# Two Helices Against a Greasy, Acid-Edged Surface

How does a small protein grip a surface that is oily in the middle and charged at its edges? This site on the DUF3077 domain-containing protein from Pseudomonas poses that problem: its helices offer aliphatic side chains for burial, while nearby acids and polar groups ask for charge or hydrogen bonds. The binder is a 68-residue minibinder with two helices joined by a loop.

Target sequence: MPHTPKPPDTDPDPPHRPSPIFLIAPDIDNHTLLEYACVSLASANVMASDFARDLKGSQGHTLLGIQQSIMLGEMAVNRVLDNLDPP

Starting binder: SRLRRRLELLKRQLESARRRYPRQKRRAESRDEDSAEYRIMREILDSMKRNMNHLEKMIKDIKEELEQ

In silico complex, binder last:
């Protein structure tokens, strides 16, 4: 019987179940897809902030660089969302 | 300072999320509550709320550090 490897992800809890948005909702509108992308990037940003506080030296600096790229992506998605649905 | 700059960025993220949340909630409420679309939009809303709570905690922690 083959051993199914666990996905490497966060330490403490079981992996979060993937959202059905990628599996069974092929007709989801672009606005909803972009909101999902935006919230996913925001969550990654929050997790990076928490993780960076536990790291020291060059690993911490590298993670903060990654976080900056996440923030730029989130800002770009937010701009598109605002263009599609102006405040 | 570097800590103050981070605080301002987190505040801007929180303000943006607070503006987007009511709009996303109205979009979800316009859908049939039994639909798959509604469930997806609920997941988005729940994630937004968790992120806002996390941002609020980080902002609070940074403000406390700045007062020391």
């Amino acid at each position: 019987m083959p051993h199914t490897p666990k996905p490497p992800d966060t330490d403490p809890d079981p992996p979060h179940r993937p959202s059905p948005i990628f599996l069974i909702a092929p007709d989801i509108d672009n606005h909803t897809l972009l909101e999902y992308a935006c919230v996913s990037l925001a969550s990654a940003n929050v997790m990076a902030s928490d993780f960076a506080r536990d790291l020291k030296g060059s690993q911490g600096h590298t993670l903060l660089g990654i976080q900056q790229s996440i923030m730029l992506g989130e800002m770009a998605v937010n701009r598109v969302l605002d263009n599609l649905d102006p405040p | 300072s570097r800590l103050r700059r981070r605080l301002e960025l987190l505040k801007r993220q929180l303000e943006s999320a607070r503006r987007r949340y009511p709009r996303q909630k109205r979009r979800a409420e316009s859908r049939d509550e039994d639909s798959a679309e509604y469930r997806i939009m609920r997941e988005i809303l729940d994630s937004m709320k968790r992120n806002m709570n996390h941002l609020e905690k980080m902002i609070k922690d940074i403000k406390e550090e700045l007062e020391q």

The structures are modelled, and every verdict on binding is likewise computed, from a structure prediction model's scoring of the interface; nothing here is measured. The starting binder is the first baseline. Each mutant is compared with the current baseline, which changes only when stated.

## R2K/R23Y/D61N

Helix 1 receives R2K and R23Y, and helix 2 receives D61N. Can tyrosine stand in for arginine at position 23?

Result: The mutant is predicted to be deleterious, and the baseline stays. Binder Arg23 forms a salt bridge with target Asp85; Tyr23 rests on target Pro86 instead. Positions 2 and 61 have little or no contact either way. Losing a positive charge beside an acid is a likely cost, though the three replacements are not separated.

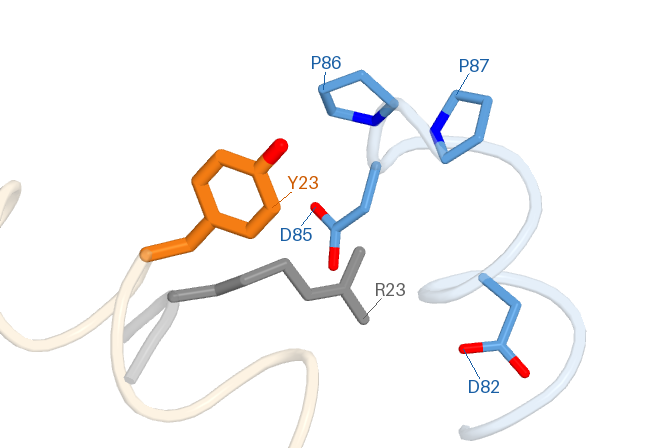
R23Y beside target Asp82, Asp85, Pro86 and Pro87, with the old side chain gray, the new one orange and the target's residues blue. In every panel, a dashed line is a polar contact in that particular model; the discussion ignores those that don't recur across predictions.

## R23Y/S47D

What happens when R23Y is paired with S47D, a new negative charge on helix 2?

Result: Computed binding goes down, and the baseline stays. Tyr23 keeps only a marginal contact with target Asp85 in place of arginine's salt bridge. Residue 47 lies against target Val39 before and after. An acid is probably a poor partner for that aliphatic surface, but the pair cannot be divided.

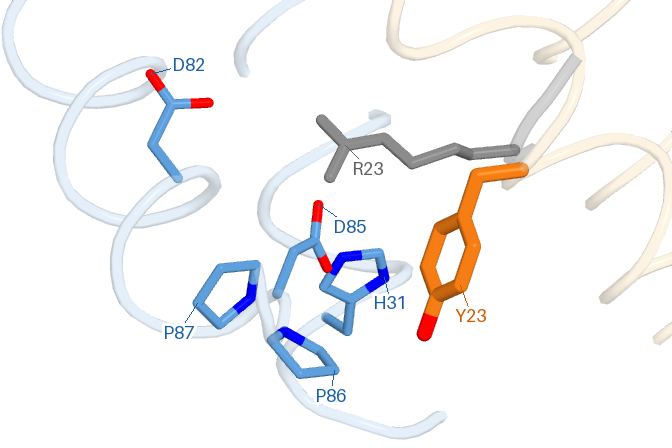
R23Y, with target His31, Asp82, Asp85, Pro86 and Pro87.

## R6L/R27A

Both replacements remove an arginine from helix 1. Does the interface need those charges?

Result: The mutant is predicted to be neutral, so the baseline stays. Leu6 lies against target Ser49 and Arg53, where Arg6 has only a slight contact. Ala27 gives up a salt bridge with target Asp29, a hydrogen bond to Thr32 and contact with His31. Binder Asp61 now pairs with target Arg53, which may offset some of that loss.

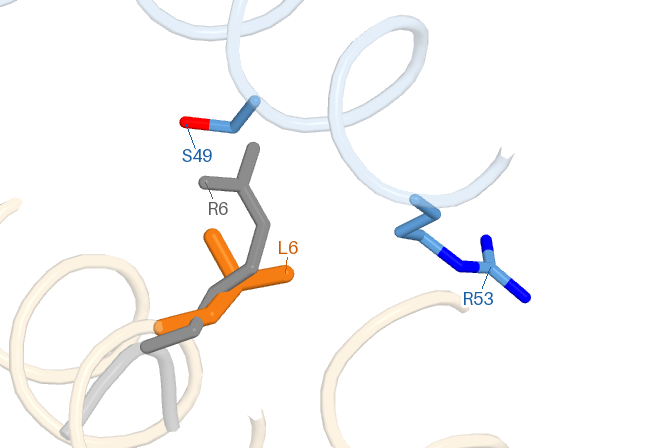
R6L near target Ser49 and Arg53, with the old binder laid onto the new pose.

## E43G/D46E

On helix 2, E43G removes a whole side chain, while D46E lengthens an acid. How do they fare together?

Result: Predicted affinity increases by a large margin, and both replacements enter the baseline. The direct contacts do not explain it: Glu43 loses its hydrogen bond to target Ser19, and residue 46 touches nothing before or after. The pose shifts, however. Binder Ser16 gains a hydrogen bond to target Asp82, and Arg19 reaches the backbone of Asp85 and the side of Pro86, while Arg27 loses its bonds to Asp29 and Thr32. The new placement may matter more than either new side chain.

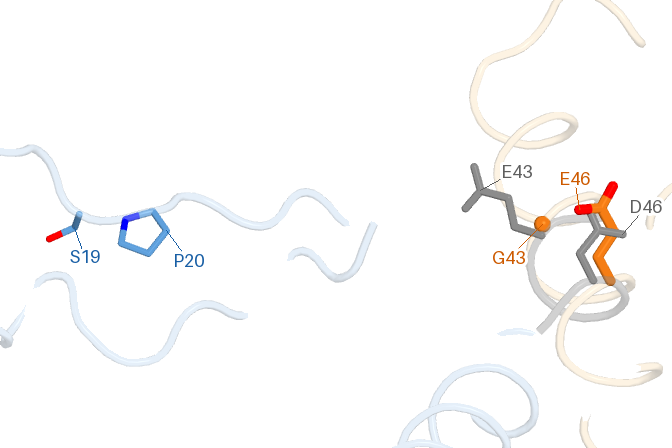
E43G and D46E, with target Ser19 and Pro20.

## R19K/E37K

R19K keeps a positive charge on helix 1; E37K reverses one on helix 2. Does the balance change?

Result: The mutant is computed to be about as favorable as the baseline, which stays. Lys19 loses all of arginine's contacts with target Asp82, Asp85, Pro86 and Pro87. Lys37 trades contact with target Ala25 and Ile28 for a salt bridge with Asp29, as opposite charges allow. In the shifted pose, binder Arg20 and Arg23 both pair with Asp82, perhaps covering for residue 19.

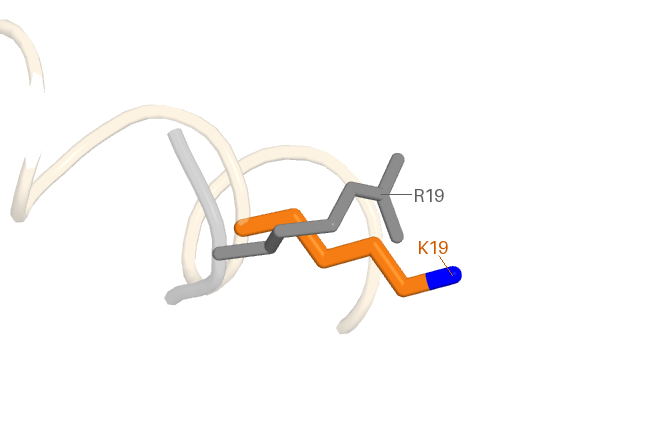
R19K, with the old binder laid onto the new pose and no target residue close enough to be drawn.

## I44R/M48Y

Two oily side chains on helix 2 become a charged arginine and a polar-tipped aromatic. Can the site accept them?

Result: The mutant is expected to reduce affinity greatly, and the baseline stays. Ile44 normally covers target Glu35 and Tyr36, and Met48 covers Glu35 and Val39. The mutant's placement is too uncertain for new contacts to be read. Placing a charge in a largely nonpolar patch is a plausible problem, but the two replacements are not tested apart.

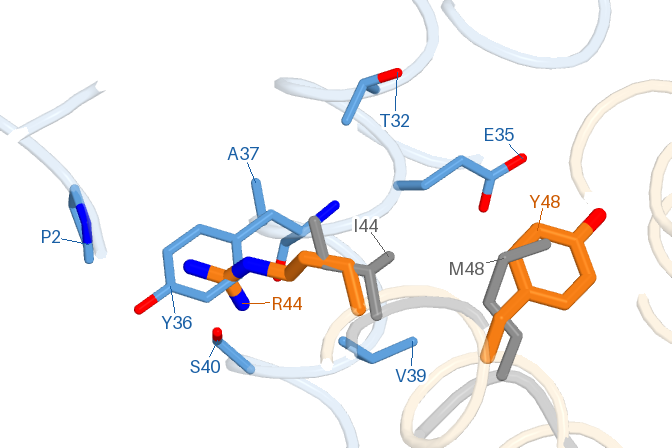
I44R and M48Y laid onto the earlier design's pose, with target Pro2, Thr32, Glu35, Tyr36, Ala37, Val39 and Ser40.

## R20A/H54I

R20A trims helix 1 to a methyl group, and H54I makes helix 2 greasier. Is either polar side chain dispensable?

Result: Computed binding goes down sharply; the baseline is unchanged. Arg20 has a salt bridge with target Glu35 and contacts Leu81 and Asp85, while His54 lies on Val46. Alanine cannot replace the charge, a probable cost. No dependable pose shows what Ile54 does.

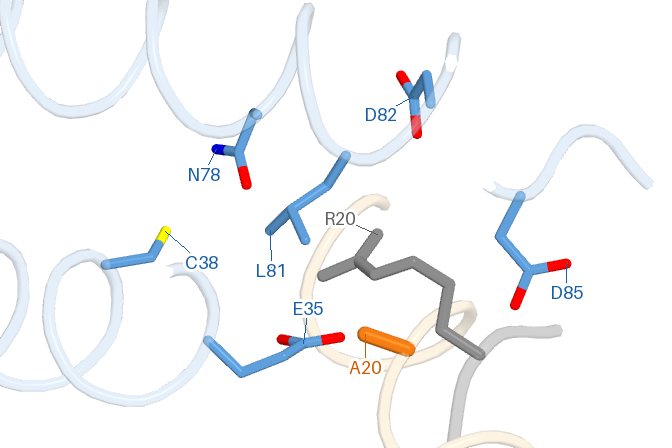
R20A, with target Glu35, Cys38, Asn78, Leu81, Asp82 and Asp85.

## R23L/E37W

Here two charged residues, one on each helix, become hydrophobic. Does added greasiness compensate?

Result: This mutant is computed to be highly unfavorable, and the baseline stays. Arg23 pairs with target Asp85, and Glu37 lies against Ala25 and Ile28. Leucine cannot form that salt bridge, which may contribute. The replacements' own contacts remain unresolved, so tryptophan's share is unknown.

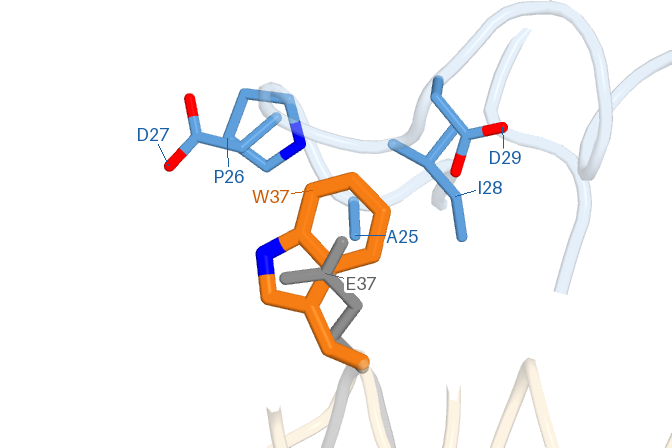
E37W laid onto the earlier design's pose, with target Ala25, Pro26, Asp27, Ile28 and Asp29.

## R27E/E37Q

R27E reverses a charge on helix 1, and E37Q neutralizes one on helix 2. What does the interface make of that?

Result: Predicted affinity decreases by a wide margin, leaving the baseline in place. Arg27 contacts and hydrogen-bonds target His31; Glu37 touches Ala25 and Ile28. A negative residue 27 would probably sit poorly near target Asp29. The model gives no settled arrangement, so glutamine's effect cannot be judged.

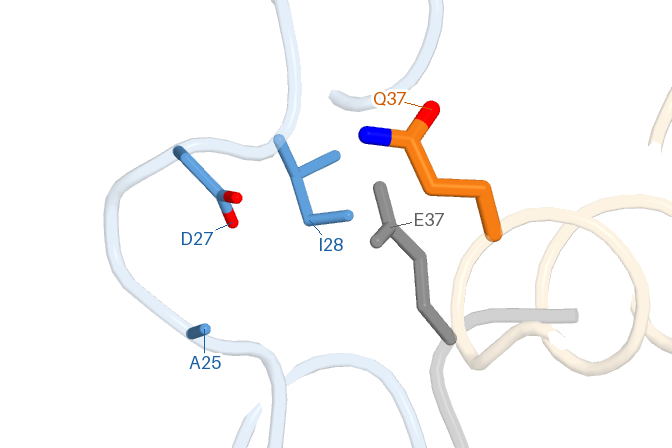
E37Q, with target Ala25, Asp27 and Ile28.

## R19A/E37P/I40V

R19A shortens helix 1's side chain, while E37P and I40V alter helix 2. Can the helix absorb all three?

Result: The mutant is predicted to be strongly deleterious, and the baseline stays. Ala19 loses the contacts with target Asp82, Asp85, Pro86 and Pro87. Pro37 still touches Ile28, and Val40 gains Ile28 and Thr32, yet the pose shifts and binder Arg6 moves close to target Arg53, like charge facing like. Proline's poor fit within helices is one possible cause.

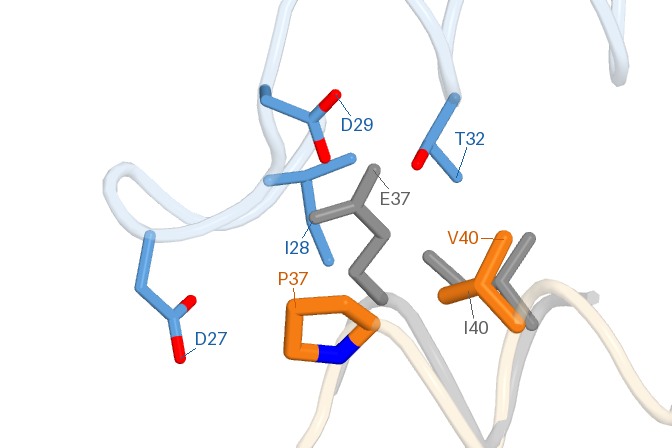
E37P and I40V, with target Asp27, Ile28, Asp29 and Thr32 and the old binder laid onto the new pose.

## R20N/R23K/R27A

Three helix 1 arginines change at once, with only lysine retaining a charge. Is that enough?

Result: Computed binding goes down heavily, so the baseline holds. Its Arg20 pairs with target Glu35, Arg23 with Asp85, and Arg27 hydrogen-bonds to His31. Losing two positive charges near acids likely hurts, but the mutant has no reliable pose and the trio cannot be untangled.

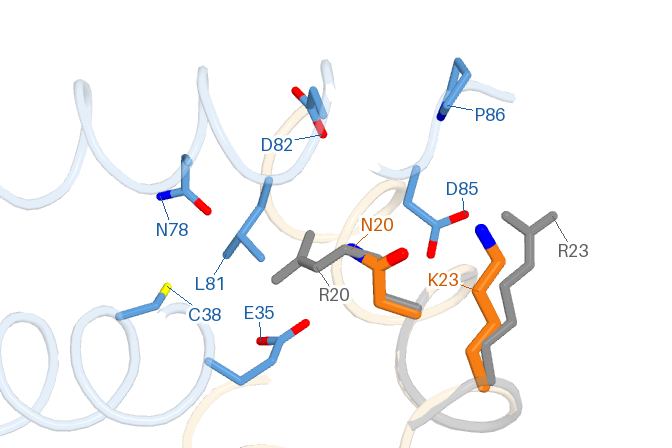
R20N and R23K laid onto the earlier design's pose, with target Glu35, Cys38, Asn78, Leu81, Asp82, Asp85 and Pro86.

## R20L/R27Q/S47F

Two arginines on helix 1 become uncharged, and helix 2 gains a phenylalanine. How does this trade turn out?

Result: It is expected to reduce affinity greatly; the baseline remains. Leu20 might still suit target Leu81, but it cannot pair with Glu35. Gln27 replaces an arginine that contacts His31, and Phe47 replaces a small serine against Val39. With the pose unresolved, lost charge is only a partial, tentative explanation.

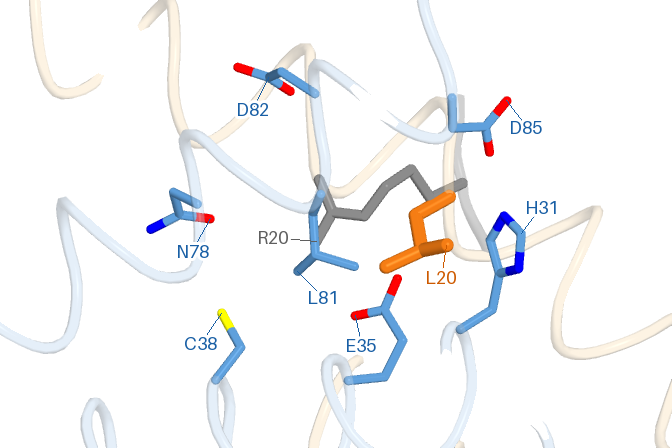
R20L laid onto the earlier design's pose, with target His31, Glu35, Cys38, Asn78, Leu81, Asp82 and Asp85.

## M41L/M48A

M41L exchanges one oily side chain on helix 2 for another, while M48A cuts one short. Does the size matter?

Result: The mutant is predicted to be neutral, and the baseline stays. Leu41 keeps target Thr32 but loses Ile28; Ala48 loses Glu35 and only grazes Val39. The pose adjusts: binder Arg23 now reaches Asp82 and the backbone of Asp85, and Gln13 bonds to Ser49. These gains may balance the lost packing.

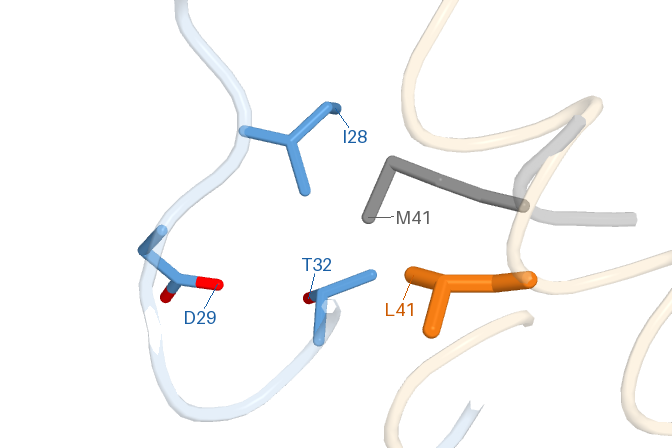
M41L, with target Ile28, Asp29 and Thr32.

## R19F/Q24T/R31Y

Helix 1 receives R19F and Q24T, and the loop receives R31Y. Can an aromatic replace each arginine?

Result: The mutant is predicted to be beneficial, a plain gain, and all three replacements join the baseline. Phe19 gives up nearly all of arginine's contacts. Thr24 hydrogen-bonds to target Glu35, whereas Gln24 bonds to Thr32. Tyr31 exchanges a salt bridge with Asp29 for hydrogen bonds to Asp29 and Thr32, as its polar hydroxyl permits. Binder Arg20 also shifts from Glu35 to Asp82 and Asn78. These polar contacts may help, but no single replacement earns the credit.

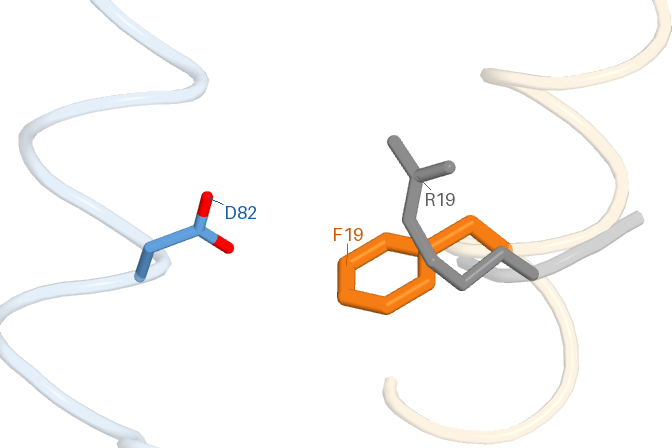
R19F near target Asp82, with the old binder laid onto the new pose.

## N51H/H54Q

Two polar residues on helix 2 become other polar residues. Is polarity alone sufficient?

Result: The mutant is computed to be far less favorable, and the baseline stays. His51 loses Asn51's hydrogen bond to target Ser43, though it touches Ala42 and Val46. Gln54 loses His54's hydrogen bond to Asp50 and most of its contact with Val46. Those missing bonds are a reasonable joint explanation.

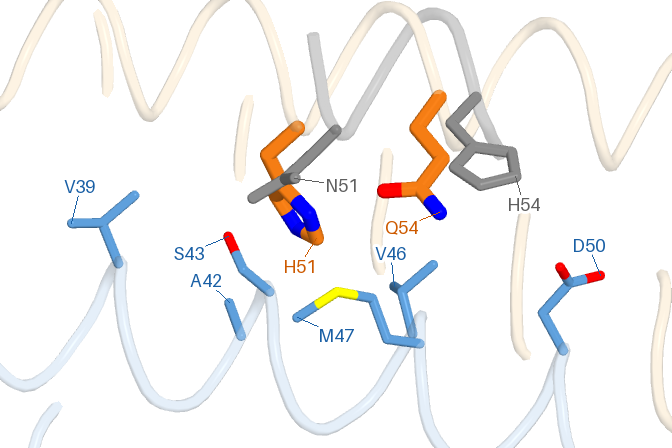
N51H and H54Q, with target Val39, Ala42, Ser43, Val46, Met47 and Asp50.

## L10K/I40V/M41L

L10K adds a charge to helix 1, while I40V and M41L make conservative changes on helix 2. Do these small trims matter?

Result: Predicted affinity decreases by a large amount, and the baseline stays. Lys10 gains a hydrogen bond to target Ser49, but binder Gln13 loses its own. Val40 loses Ile21, and Leu41 loses Glu35. Reduced hydrophobic cover may contribute, although the contacts hardly account for so large a drop.

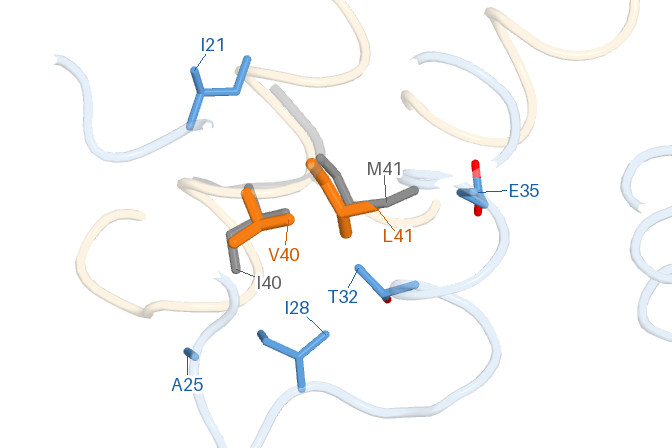
I40V and M41L, with target Ile21, Ala25, Ile28, Thr32 and Glu35.

## T24N/E37Q/N51D

T24N alters helix 1, while E37Q removes a charge from helix 2 and N51D adds one. Can these near-matches substitute?

Result: Computed binding goes down steeply, and the baseline stands. It has Thr24 bonded to target Glu35, Glu37 against Ile28, and Asn51 bonded to Ser43. The mutant's pose is not dependable enough to show which of these contacts survive, so the cause stays open.

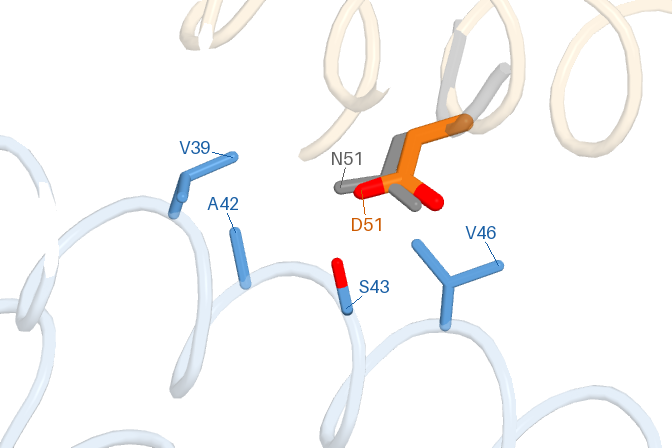
N51D laid onto the earlier design's pose, with target Val39, Ala42, Ser43 and Val46.

## The best design

The overall best is the R19F/Q24T/R31Y mutant, which also carries E43G/D46E. It is predicted to bind far better than the starting binder.

Final binder: SRLRRRLELLKRQLESARFRYPRTKRRAESYDEDSAEYRIMRGILESMKRNMNHLEKMIKDIKEELEQ

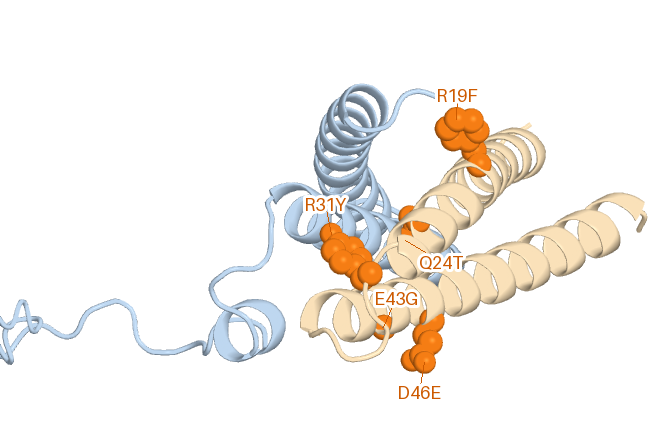
The whole final complex, with the target pale blue, the binder pale orange and side chains that differ from the start shown as orange spheres.

## What this target wants from a binder

The predictions favor an oily stripe on helix 2: Ile40, Met41, Ile44, Met48 and Leu55 cover target Ile21, Ile28, Tyr36, Val39 and Val46. Position 44 is best kept nonpolar, while 41 and 48 tolerate trimming when changed together. Asn51 and His54 add hydrogen bonds to target Ser43 and Asp50, and every mutant that alters either fares much worse, always in company.

On helix 1, arginine is the safest choice at 20, near Asn78 and Asp82. Keeping it at 23 is also favored, although the final model shows no major contact there. Arg27 pairs with Asp29, but its loss is tolerated in one early mutant. Position 19 is more permissive, and Thr24 and Tyr31 supply suitable polar contacts.

Avoid stripping several arginines together, putting charge into the oily stripe, or placing proline at 37. That last position tolerates lysine in one pairing, but glutamine and tryptophan appear only in failing combinations. Since most replacements are tested in groups, these are leanings, not rules.